Engineer: A loop proline on the target, a TlpA family protein disulfide reductase from Actinomycetes, lies beneath the second helix of our 68-residue minibinder.

The target is: MSDARGRRATARGPLAGITVPCLGAPGTVDLAAALAGRPALLNVWASWCTPCREEIPVLNAYAELPDAVPVVGIDVRDDATSALGLLADLDTRYPSVVDTRGTLWAALQVPNAIPASYVLRPDGSIRRVASPMVFTDPGEVARTVQRYLAEP

The starting binder is: NDDADRRLLRRFRRFARYARRYARELRRLARREDPDDPFVQFLLAHLLAIRRVVRRLRREIRRRLRRR

What surrounds that proline?

Analyst: The target's P95 belongs to a largely hydrophobic patch, while the binder's first helix lies along target residues L84 to R93. Every structure and binding effect here is computed rather than measured.

Engineer: Substitutions are always in the binder, and the best design so far is the reference. A49 rests on the target's G24 and A25. Does A to D at position 49 make it a weaker binder?

Analyst: Yes, much weaker by prediction, with no reliable pose. A carboxylate probably fits poorly so close to the target's backbone.

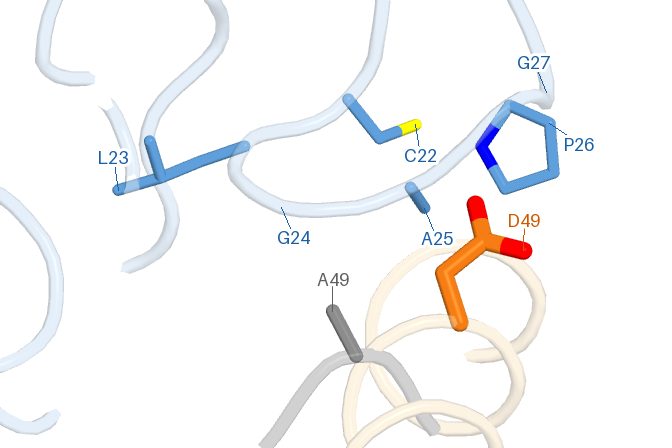
A to D at position 49 near target G24 and A25, with the old side chain gray, the new one orange and target residues blue. Only one of the repeated predictions is pictured each time, with dashes for its possible hydrogen bonds; a bond that most other predictions lack is treated as absent in the text.

Engineer: Loop residue D34 grazes the target's R7. Claim: with D to Y at position 34, variant and reference bind about equally. True or false?

Analyst: False; predicted binding is far worse. No dependable pose emerges, which so faint a contact doesn't explain.

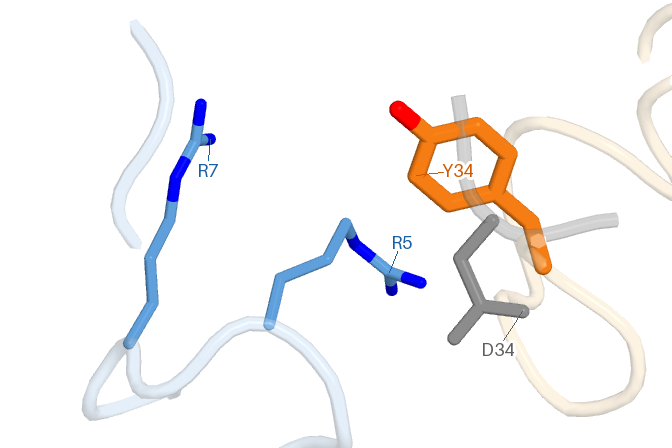
D to Y at position 34, with target R5 and R7.

Engineer: Back to A49, against target G24 and A25. Does A to L at position 49 strengthen or weaken the complex?

Analyst: It weakens the modelled complex greatly, leaving placement uncertain. Since aspartate and leucine both fare badly, the likely problem is size.

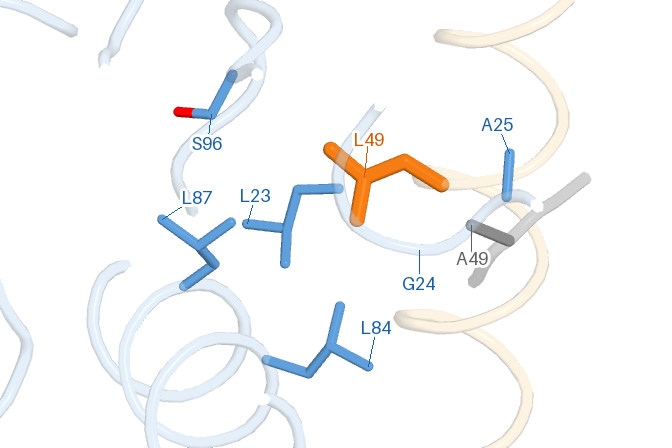
A to L at position 49, with target G24, A25 and L84.

Engineer: F15 touches the target's L84, G85 and A88. Say whether F to Y at position 15 raises binding.

Analyst: It doesn't; predicted binding is flat. Tyrosine meets target A88 and D91, so an added hydroxyl seems tolerable. We keep phenylalanine.

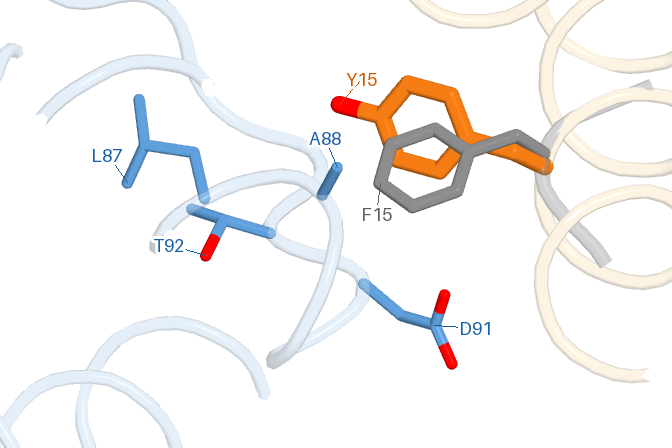
F to Y at position 15, the old binder overlaid on the new pose, with target A88 and D91.

Engineer: Y18 contacts target L87, A88, D91 and T92, hydrogen-bonding to the last one's backbone. D34 brushes target R7, and P38 meets target A34. How would you describe the impact of Y to F at position 18, D to N at 34 and P to E at 38?

Analyst: Strongly negative, most likely, with no trustworthy pose. Phenylalanine cannot make that hydrogen bond, but either loop-region substitution could also be responsible.

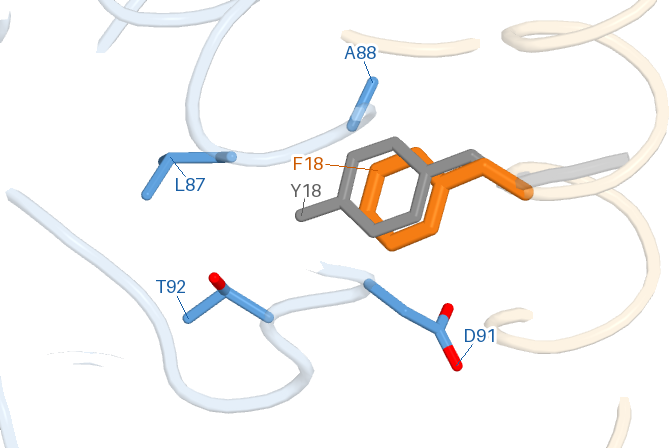
Y to F at position 18, overlaid on the earlier pose, with target L87, A88, D91 and T92.

Engineer: L29, in the first helix, has no lasting target contact. How does L to E at position 29 affect the thermodynamic favourability of binding?

Analyst: It goes up in the prediction, and this becomes the reference. Glutamate makes no steady contact either, so the interface offers no explanation.

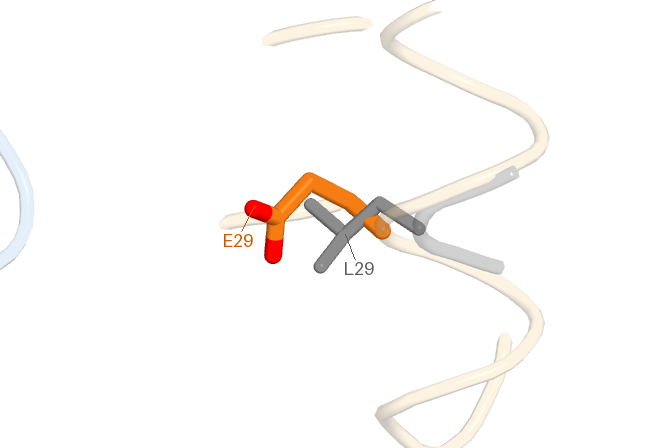
L to E at position 29, with no target residue close enough to draw.

Engineer: F39 now touches target P70 and P95, H46 touches P95, and A49 touches G24 and A25. Do F to Y at position 39, H to F at 46 and A to G at 49 weaken binding?

Analyst: No, predicted binding is stronger, and all three carry forward. The pose shifts. Y39 adds target L35, V71 and V72, hydrogen-bonding to V71's backbone; F46 adds target L87 and Y94; G49 just skims target G24. Binder L8 reaches target T81, while R11 bonds to target G85's backbone and takes over R14's salt bridge to target D89. Fuller hydrophobic packing plausibly helps, though no substitution earns individual credit.

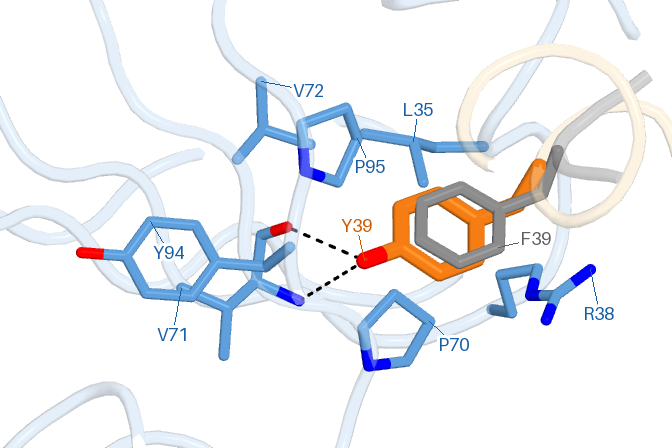
F to Y at position 39, with target L35, P70, V71, V72 and P95.

Engineer: Y18 now contacts target D91 and R93, A45 grazes target A25, and R52 leans on target P26. Claim: Y to R at position 18, A to R at 45 and R to N at 52 leave binding about equal. True?

Analyst: True, as modelled, so the reference stays. R18 forms a salt bridge with target D91, R45 bonds to target T28's backbone, and N52 loses contact. Gains and losses may cancel.

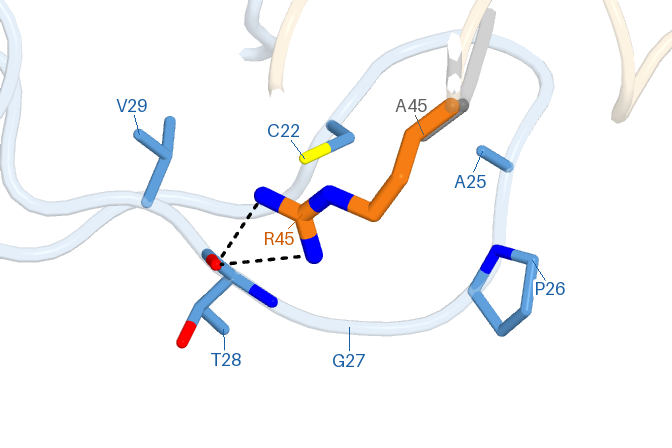
A to R at position 45, with target A25, P26 and T28.

Engineer: Does R to D at position 52 alone, changing that neighbour of target P26, strengthen or weaken the complex?

Analyst: Neither, by prediction. Aspartate leaves P26, and binder V53 picks up target L84. The P26 contact appears dispensable, though the reference retains arginine.

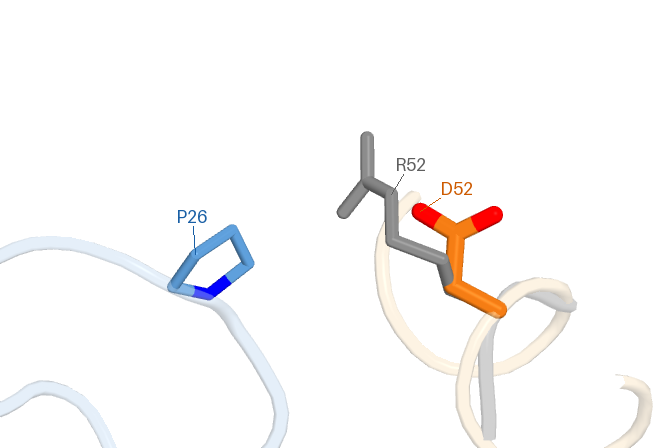
R to D at position 52, with target P26.

Engineer: L43 sits against the target's Y94 and P95. Say whether L to I at position 43 raises binding.

Analyst: It doesn't; it lowers computed binding. Isoleucine keeps only P95, and binder Y39 loses target L35. Its shape may disturb the neighbouring packing.

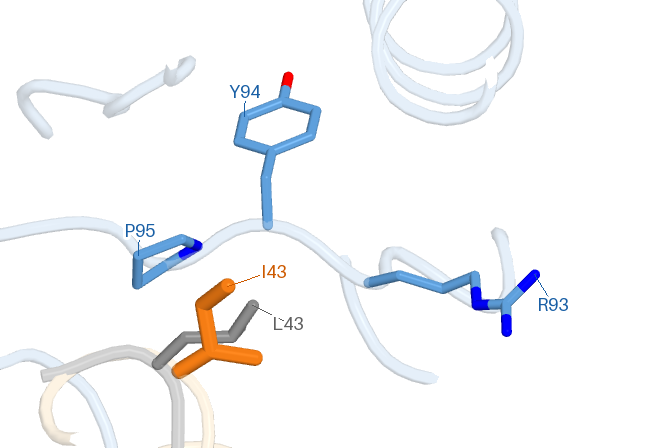
L to I at position 43, with target Y94 and P95.

Engineer: Loop residue D37 forms a salt bridge with the target's R38. How would you describe the impact of D to E at position 37?

Analyst: Sharply negative, most likely. The bridge disappears, the pose moves, and the first helix loses contacts with target T81, L84 and G85. The charge is unchanged, so side-chain length probably matters.

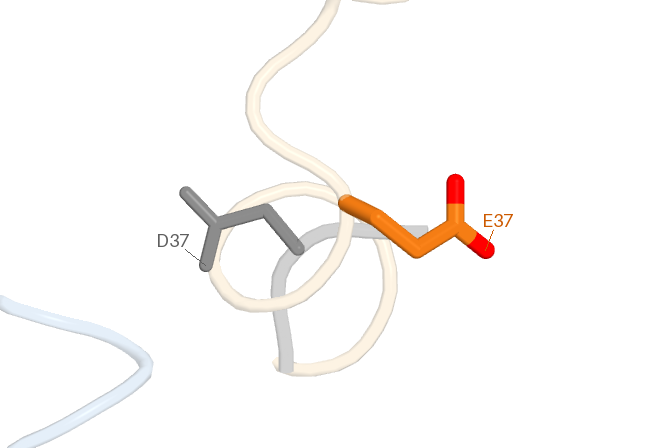
D to E at position 37, the old binder overlaid on the new pose, with no target residue close enough to draw.

Engineer: R11 holds target G85 and D89, F12 touches target L84, G85 and A88, and L43 touches target Y94 and P95. How is binding favourability affected by R to F at position 11, F to Y at 12 and L to F at 43?

Analyst: The prediction drops steeply, with no credible pose. Losing arginine's polar bonds or crowding the interface could each contribute.

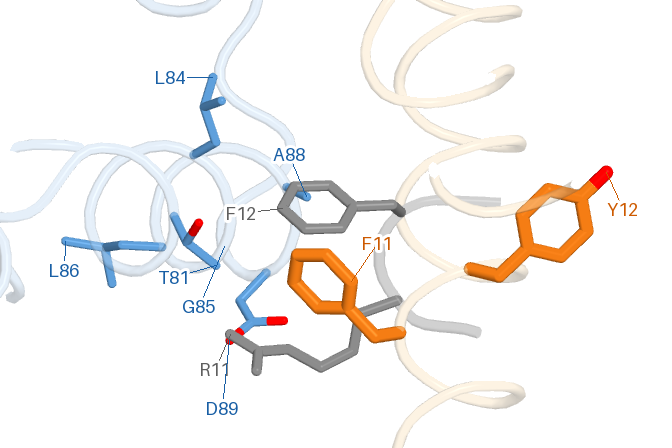
R to F at position 11 and F to Y at 12, with target L84, G85, A88 and D89.

Engineer: F15 now rests on target A88 and D91. Does F to L at position 15 make a weaker binder?

Analyst: Yes, far weaker in the model. Leucine meets target L84 instead, the pose shifts, and binder L8, R11 and F12 lose contacts. With tyrosine tolerated earlier, a six-membered ring may help seat this helix.

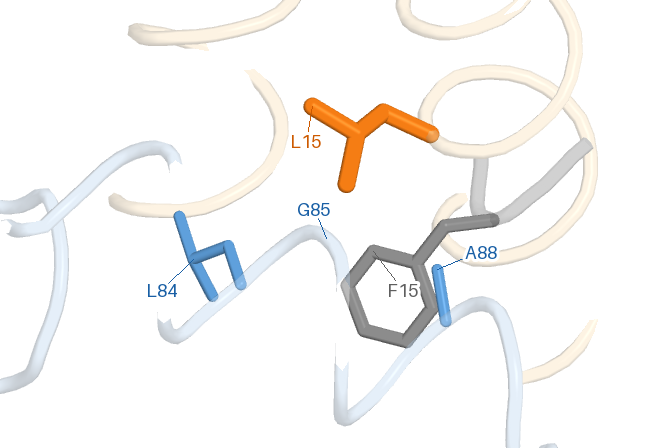
F to L at position 15, the old binder overlaid on the new pose, with target L84, G85 and A88.

Engineer: F12 covers target L84, G85 and A88; F42 spans target C22, V29, L31, V72, P95 and V97; L43 meets target Y94 and P95. Claim: F to L at positions 12 and 42, with L to T at 43, leaves binding about equal. True?

Analyst: False; the variant is predicted to bind better and becomes the reference. L12 keeps target L84, L42 keeps target V29 and P95, and T43 keeps P95, while binder V53 gains target L84. Smaller side chains may let the helices settle, but their effects are inseparable. Threonine, like isoleucine, is beta-branched and misses target Y94, so neither feature alone explains isoleucine's result.

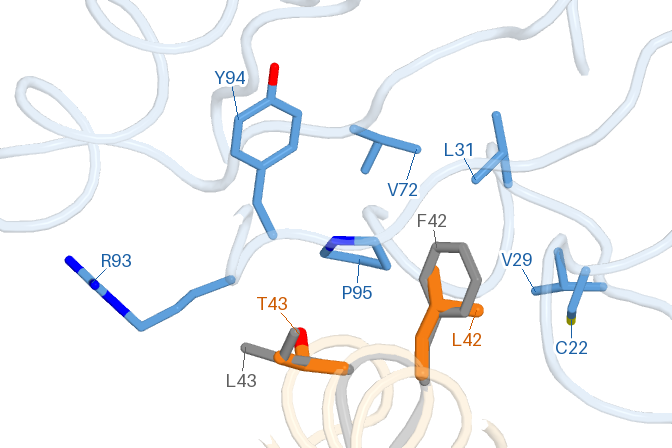
F to L at position 42 and L to T at 43, with target V29, Y94 and P95.

Engineer: F15 touches target A88 and D91, Y39 nestles among target L35, P70, V71, V72 and P95, and L47 meets target R93. Do F to W at position 15, Y to M at 39 and L to Q at 47 strengthen or weaken the complex?

Analyst: They weaken it considerably, by prediction. W15 adds target L87 and Q47 bonds to target R93's backbone, but M39 loses the hydrogen bond to target V71, and contacts with target T81 and G85 vanish. The losses presumably outweigh the gains.

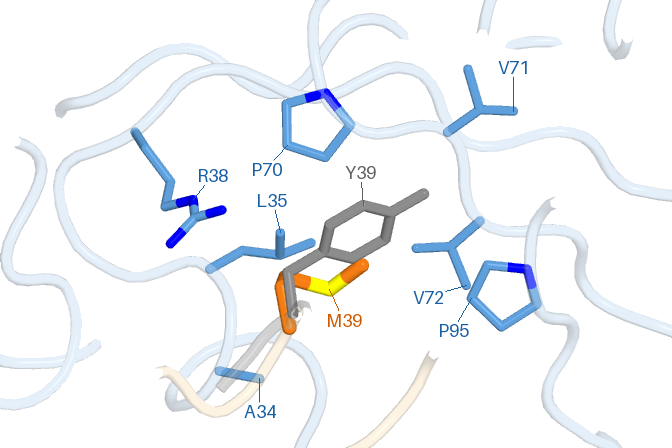
Y to M at position 39, with target L35, R38, V71 and V72.

Engineer: Y22 lies on target R93, T43 on target P95, and V53 on target G24 and L84. Say whether Y to E at position 22, T to Y at 43 and V to W at 53 raise binding.

Analyst: They don't; expected binding falls a long way. E22 loses contact, Y43 bonds to target R93's backbone, and W53 keeps only target L84. Target T81 and G85 are released again, perhaps because the larger rings displace the binder.

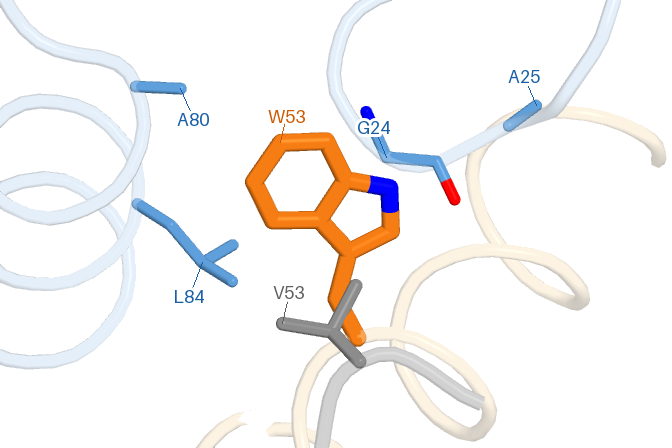
V to W at position 53, with target G24 and L84.

Engineer: Which design comes out best?

Analyst: The one carrying L12, E29, Y39, L42, T43, F46 and G49, predicted to bind far better than the start, with a confidently modelled interface.

Its sequence is: NDDADRRLLRRLRRFARYARRYARELRREARREDPDDPYVQLTLAFLLGIRRVVRRLRREIRRRLRRR

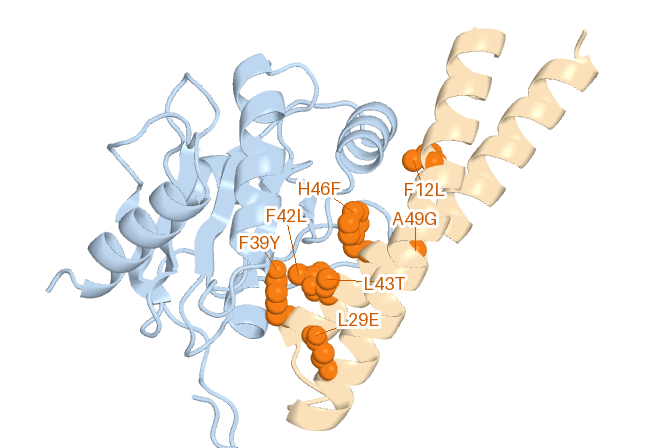
The final complex, target pale blue and binder pale orange, with side chains differing from the start as orange spheres.

Engineer: So what does this target want?

Analyst: The predictions favor a binder with Y39 bonding to target V71's backbone, F46 against target L87, Y94 and P95, and modest side chains at 12, 42 and 43, although these gains come in groups. They favor a phenylalanine-sized ring at 15, R11 facing target G85 and D89, D37 paired with target R38, and a tiny residue at 49. Glutamate is preferred to leucine at 29, and position 52 appears tolerant. They disfavor aspartate or leucine at 49, tyrosine at 34, glutamate at 37, leucine at 15, and isoleucine at 43, where aromatics also appear only in much poorer combinations.